The surface covered by this nanobody comprised one face of a helix, a nearby strand and the adjoining loops of a PepSY domain-containing protein from Bacteroidota.

Target sequence: MISVNEAANIAAEYMKGFFPNTDFIQLEEVEITDDKLYWFITLSYNEESAIRNVFQLNTPTVLRKYKQFKIDSESGEVLAMKIRDIK

Starting nanobody: EVQLVESGGGLVQPGRSLTLSCAASGFTVSDFTMTWYRQAPGKQRELVAFITGSITKYADSVKGRFTISRDNAKNSIYLQMNSLRPEDTALYYCAATVLDSSSPNGIKYYWGQGTQVTVSS

Predicted complex (target, then binder):
Amino acid sequence: MISVNEAANIAAEYMKGFFPNTDFIQLEEVEITDDKLYWFITLSYNEESAIRNVFQLNTPTVLRKYKQFKIDSESGEVLAMKIRDIK
Amino acid sequence: EVQLVESGGGLVQPGRSLTLSCAASGFTVSDFTMTWYRQAPGKQRELVAFITGSITKYADSVKGRFTISRDNAKNSIYLQMNSLRPEDTALYYCAATVLDSSSPNGIKYYWGQGTQVTVSS
């Protein structure tokens, strides 16, 4: 079974592939299923909004986004990546 | 100072092989997750392979053709690319990632500048 640190690092490498130059990736949540078959790793990152707010002098908006990764606990294969809305 | 320096890229014919190297300084490669990425013009960056602890992983598109390895004595990682195809043409990046609870962001990571691989008939 891969370690929690290995699972979190695997998730971070996949995240970096989708979002080049992300500087603010943080580990938010770690969970293993009761049967120990899957890691769930939640990472947060900053996303720069492409939509300018007409009420704010065209300042880019930075939004905090979350992704949850489902990772096979034996192989380290990323089985799913889902957008996670947190509050 | 941390540096990742890729080398070994070039122009090759389809079906041929190349070995890419990534030499690290300023940190120990065995303490990090080491990853090869690639990016073709106009396309999204793609994870190719990584090595963390004893685990290696590959993208489905390269599985069976590419092999990542680590040489701790040389503080380097390699990507052996066999049976190269035109669609493997890209700029290949080496990257390093580690969890660091002392870091303000919780994750520390570094990027190389890349080495070009061109596969052309």

All structures and outcomes came from computational prediction, and none was confirmed by experiment. Residues are numbered sequentially along each chain, without an antibody scheme. Each mutant was made from, and compared with, the best design so far, called the template. The first template was the starting nanobody, which the model could not place reliably on the target.

## Mutant 1: Thr33Leu/Thr97Phe

Binder Thr33 in CDR1 and Thr97 in CDR3, neither with assignable contacts, received larger hydrophobic side chains. The mutant came out behind in the prediction and was dropped. Its placement remained uncertain, so no contact explained the decline.

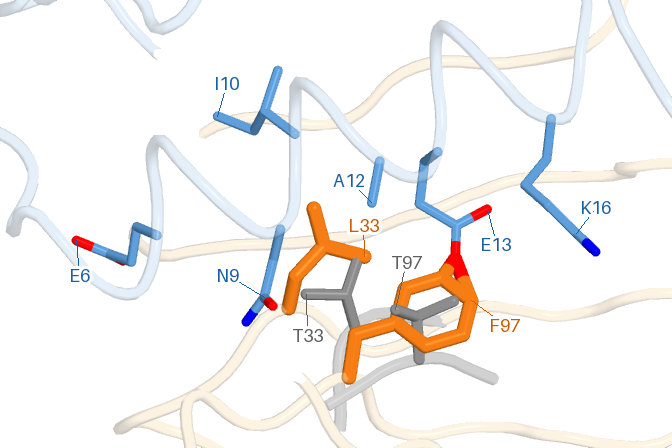
Thr33Leu/Thr97Phe near target Asn9, Ile10, Glu13 and Lys16, with old side chains gray, new ones orange and target residues blue. Here and below, any dashes link polar atoms that lie close in one sampled model; the text counts only contacts that most of the models share.

## Mutant 2: Ala95Ser/Val98Lys

These substitutions added a hydroxyl and a positive charge early in CDR3, where the old residues had no defined partners. The prediction was essentially unchanged, and the template stayed. The nanobody still lacked a settled position.

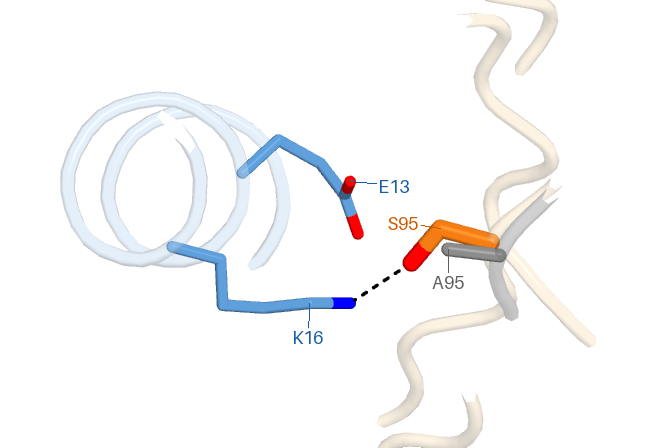
Ala95Ser with target Glu13 and Lys16.

## Mutant 3: Thr33Leu/Gly106Glu

Thr33Leu returned, now with glutamate replacing the flexible Gly106 of CDR3; neither original residue had known contacts. This mutant came out far ahead in the prediction and became the template.

The nanobody now had a defined position, with its Leu33 against Asn9, Ile10 and Glu13 of the target helix and its Glu106 against target Phe24. Leucine probably supplied nonpolar surface, while glutamate may have stiffened the loop and offered its methylene groups to the ring. Neither substitution was tested alone.

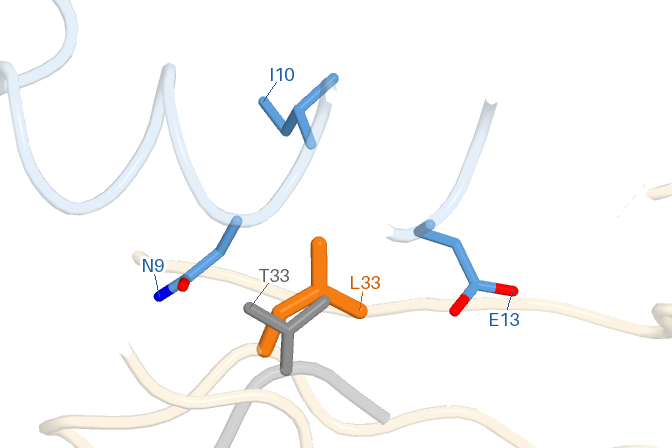
Thr33Leu with target Asn9, Ile10 and Glu13.

## Mutant 4: Ile55Asn/Pro104Ala

Binder Ile55 in CDR2 had rested against target Ile2 and Ser75, while binder Pro104 lay against target Gln26 and hydrogen-bonded to it through the backbone. Replacing both made the nanobody much less likely to bind, by the model, and the template was retained. No reliable complex emerged, perhaps because asparagine suited the nonpolar contact poorly or alanine loosened CDR3.

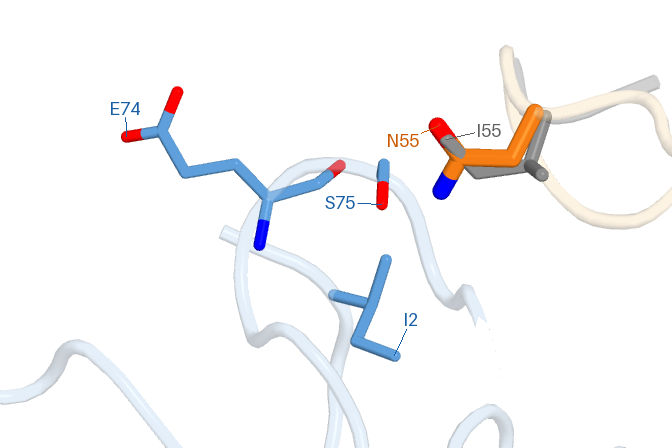
Ile55Asn with target Ile2, Glu74 and Ser75.

## Mutant 5: Lys57Tyr

Tyrosine replaced CDR2 Lys57, which had only grazed target Ser75, Gly76 and Glu77. The substitution was expected to hurt greatly and was rejected. The model could no longer place the binder. Such light contacts hardly explained this, although lost attraction to the target's glutamate or the ring's bulk may have contributed.

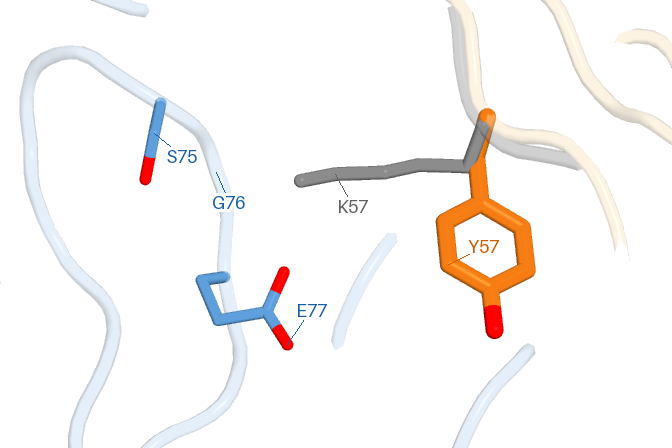
Lys57Tyr overlaid on the template's pose, beside target Ser75, Gly76 and Glu77.

## Mutant 6: Pro104Tyr/Tyr109Ile

Binder Pro104, the partner of target Gln26, changed together with binder Tyr109, which had touched target Ala12, Lys16 and Ile25 and hydrogen-bonded to the Ala12 backbone. The mutant came out about level in the prediction and was not adopted.

Binder Tyr104 kept the backbone bond to target Gln26, while Ile109 touched only target Lys16. Apparently neither original side chain was indispensable, though opposing effects could have cancelled.

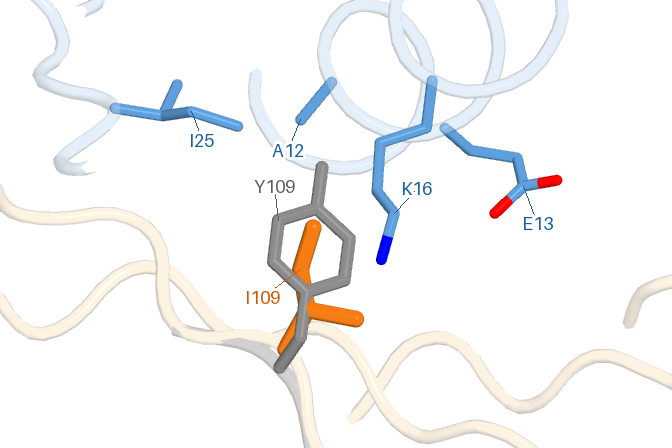
Tyr109Ile with target Ala12, Glu13, Lys16 and Ile25.

## Mutant 7: Thr97Phe/Tyr109His

Binder Thr97 had touched only target Asn9, whereas Tyr109 spanned target Ala12, Lys16 and Ile25. With phenylalanine and histidine in their places, the nanobody was much more likely to bind, by the model, and became the template.

Phe97 lay along target Asn9, Ala12, Glu13 and Lys16, with a backbone hydrogen bond to Asn9. His109 hydrogen-bonded to target Lys16, and binder Thr52 and Ser54 gained bonds to target Glu6. The phenyl ring plausibly covered the helix better, but credit belonged to the pair. Thr97Phe had also appeared in the unsuccessful first mutant, so any benefit probably depended on the rest of CDR3.

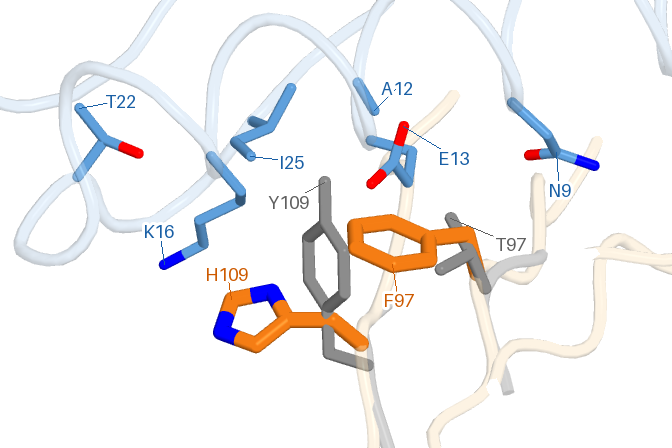
Thr97Phe/Tyr109His with target Asn9, Ala12, Glu13 and Lys16.

## Mutant 8: Asp31Glu

This substitution lengthened an acidic CDR1 residue that had no persistent target contact. It was expected neither to help nor to hurt, and was left out. Glutamate likewise found no partner, so preserving the charge probably changed little.

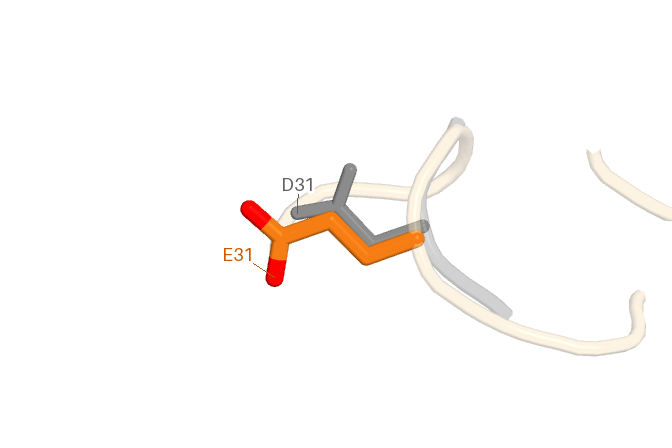
Asp31Glu, with no target residue near enough to draw.

## Mutant 9: Leu99His

Histidine replaced binder Leu99, which had nestled against target Asn5 and Leu27 and made a backbone hydrogen bond to target Asn9. The mutant fell behind in the prediction and was discarded. His99 merely brushed target Asn5 and Asn9, and binder Pro104 lost its bond to target Gln26. The polar ring seemingly fitted poorly between helix and strand, disturbing the loop.

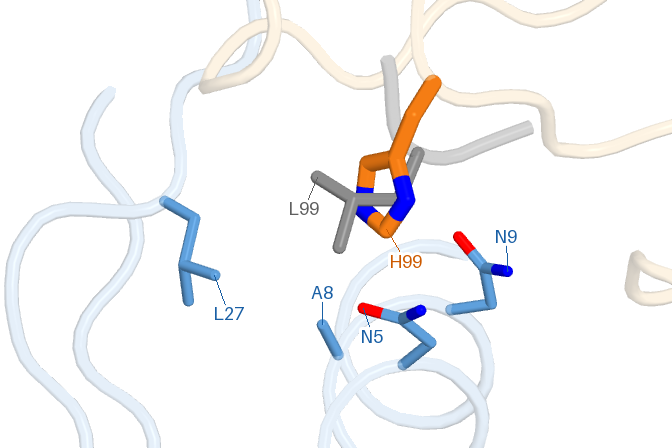
Leu99His with target Asn5, Ala8, Asn9 and Leu27.

## Mutant 10: Phe32Tyr/Ser101Val

Binder Phe32, in faint contact with target Asn9, gained a hydroxyl, and binder Ser101, without a steady partner, became valine. By the model, binding was far less likely, so the template stood. The complex became uncertain, for reasons the sparse original contacts did not reveal.

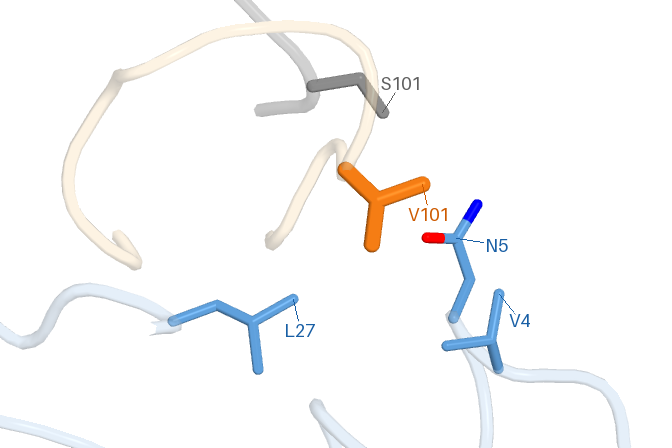
Ser101Val with target Val4, Asn5 and Leu27.

## Mutant 11: Lys57Arg/Phe97Thr

Binder Lys57, just reaching target Glu77, became arginine, while binder Phe97, spread along the target helix, reverted to threonine. The pair came out far behind in the prediction and was not kept.

Arg57 touched target Glu77 and hydrogen-bonded to the target's Ser75 backbone, but Thr97 reached only target Asn9. Lost helix coverage probably outweighed the new peripheral contacts, although the substitutions were not separated.

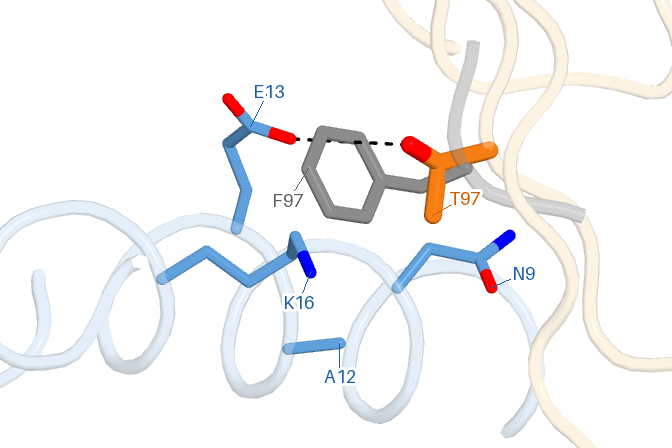
Phe97Thr with target Asn9, Ala12, Glu13 and Lys16.

## Mutant 12: Ile55Arg/Leu99Ile

Arginine replaced binder Ile55, then lightly touching target Ile2, Glu6, Ile10 and the Glu74 to Gly76 loop. Isoleucine replaced binder Leu99 beside target Asn5 and Leu27. Together they were expected to hurt severely, and both were dropped. No dependable placement remained. A charge near nonpolar residues, or branching closer to the CDR3 backbone, could have been responsible.

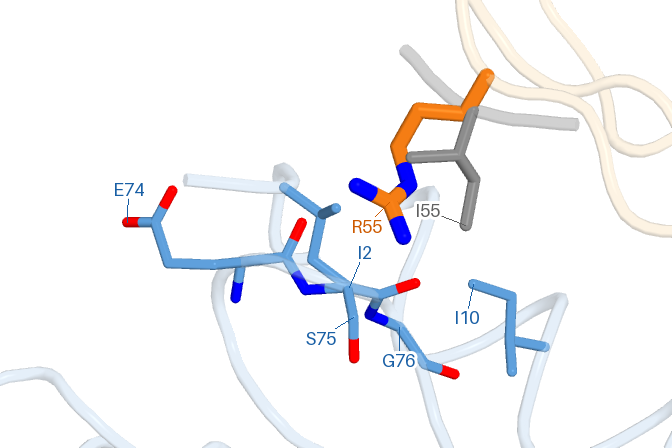
Ile55Arg overlaid on the template's pose, near target Ile2, Ile10 and Glu74 to Gly76.

## Mutant 13: Asn105Phe/Ile107Pro

Binder Asn105 and Ile107 had paired backbone to backbone with target Leu27 and Ile25, respectively, and Ile107 also leaned on target Ala8, Ala12 and Ile25. Replacing them left the mutant far behind in the prediction, and the template held.

The model found no convincing arrangement. Proline lacks an amide hydrogen and restricts backbone geometry, so it may have broken the strand pairing; a contribution from phenylalanine could not be excluded.

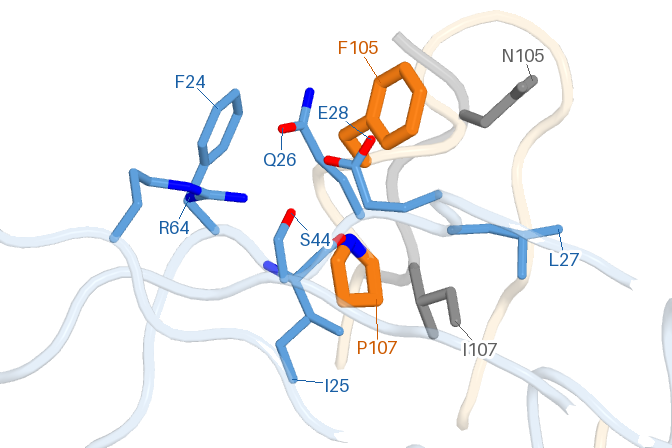
Asn105Phe/Ile107Pro overlaid on the template's pose, along target Phe24 to Glu28.

## Mutant 14: Gly53Asn

Asparagine replaced CDR2 Gly53, whose backbone had hydrogen-bonded to target Glu6. The substitution was expected to help, and this mutant became the template. Asn53 made the same bond, so the contacts did not explain the gain. Asparagine tolerates many turn conformations favored by glycine and may have steadied the loop.

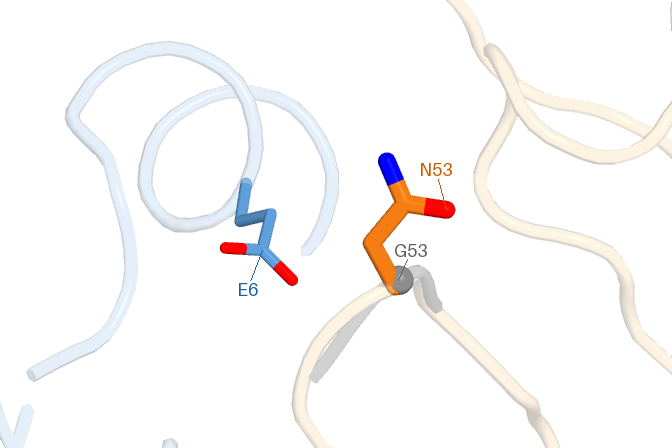
Gly53Asn with target Glu6.

## Mutant 15: Phe50Glu/Ile55Leu

Binder Phe50 had covered target Ile10, and binder Ile55 had met target Ile2. With glutamate and leucine there, the nanobody was far less likely to bind, by the model, and neither was retained. Its position became unresolved. Placing a carboxylate against a nonpolar side chain seemed the likelier cause, though leucine's different shape may also have mattered.

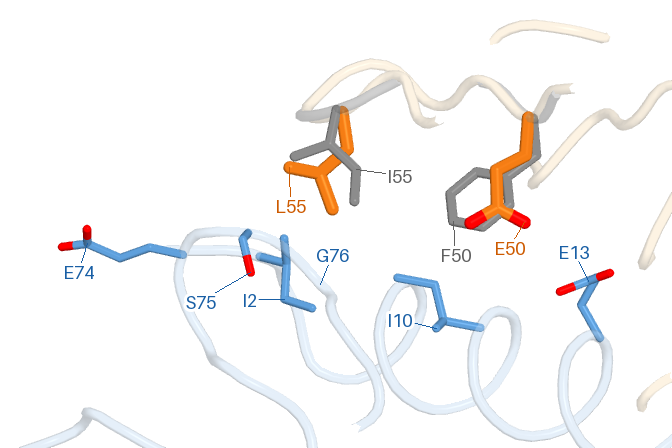
Phe50Glu/Ile55Leu overlaid on the template's pose, near target Ile2, Ile10 and Glu13.

## Mutant 16: Pro104Asp/Glu106Gly

Binder Pro104, against target Gln26, became aspartate, and binder Glu106, against target Phe24, reverted to glycine. The mutant came out far behind in the prediction and was set aside. It had no well-defined complex, like every earlier design containing Gly106. Both substitutions could have loosened CDR3, and glycine had no side chain to offer the target's ring.

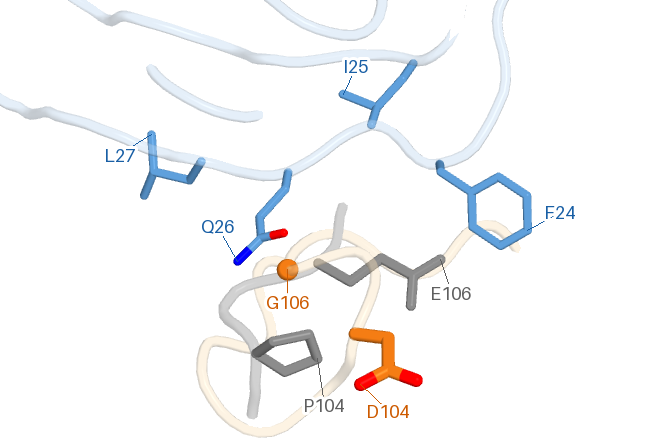
Pro104Asp/Glu106Gly with target Phe24 to Leu27.

## The resulting interface

The best design was mutant 14, which carried Thr33Leu/Gly53Asn/Thr97Phe/Gly106Glu/Tyr109His. It came out far ahead of the start in the prediction, with a confidently modelled interface.

Final sequence: EVQLVESGGGLVQPGRSLTLSCAASGFTVSDFLMTWYRQAPGKQRELVAFITNSITKYADSVKGRFTISRDNAKNSIYLQMNSLRPEDTALYYCAAFVLDSSSPNEIKHYWGQGTQVTVSS

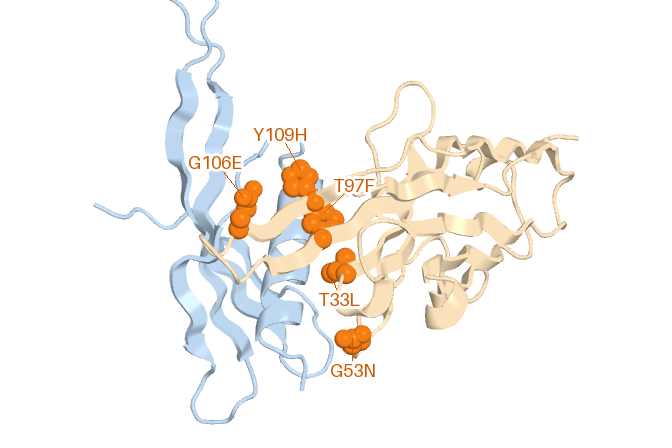
The whole final complex, with the target pale blue, the binder pale orange and side chains differing from the start as orange spheres.

The predictions favored a binder that covered the target helix with nonpolar side chains: Leu33, an aromatic Phe97, and Phe50 over target Ile10, with Ile55 nearby on target Ile2. Polar contacts bordered this patch. Binder residues 52 to 54, with asparagine preferred to glycine at 53, hydrogen-bonded to target Glu6, framework Tyr37 bonded to target Glu13, and His109 rested against target Lys16.

Along the target strand, the predictions favored a CDR3 with backbone groups available at 104, 105 and 107, glutamate at 106 against target Phe24, and aliphatic Leu99 and Ile107 bridging to the helix. Binder positions 31, 104 and 109 tolerated some variation. The model disfavored histidine at 99 and tyrosine at 57. Paired substitutions argued, less directly, against polar or charged residues at 50 and 55, a return to threonine at 97, glycine at 106 and proline at 107.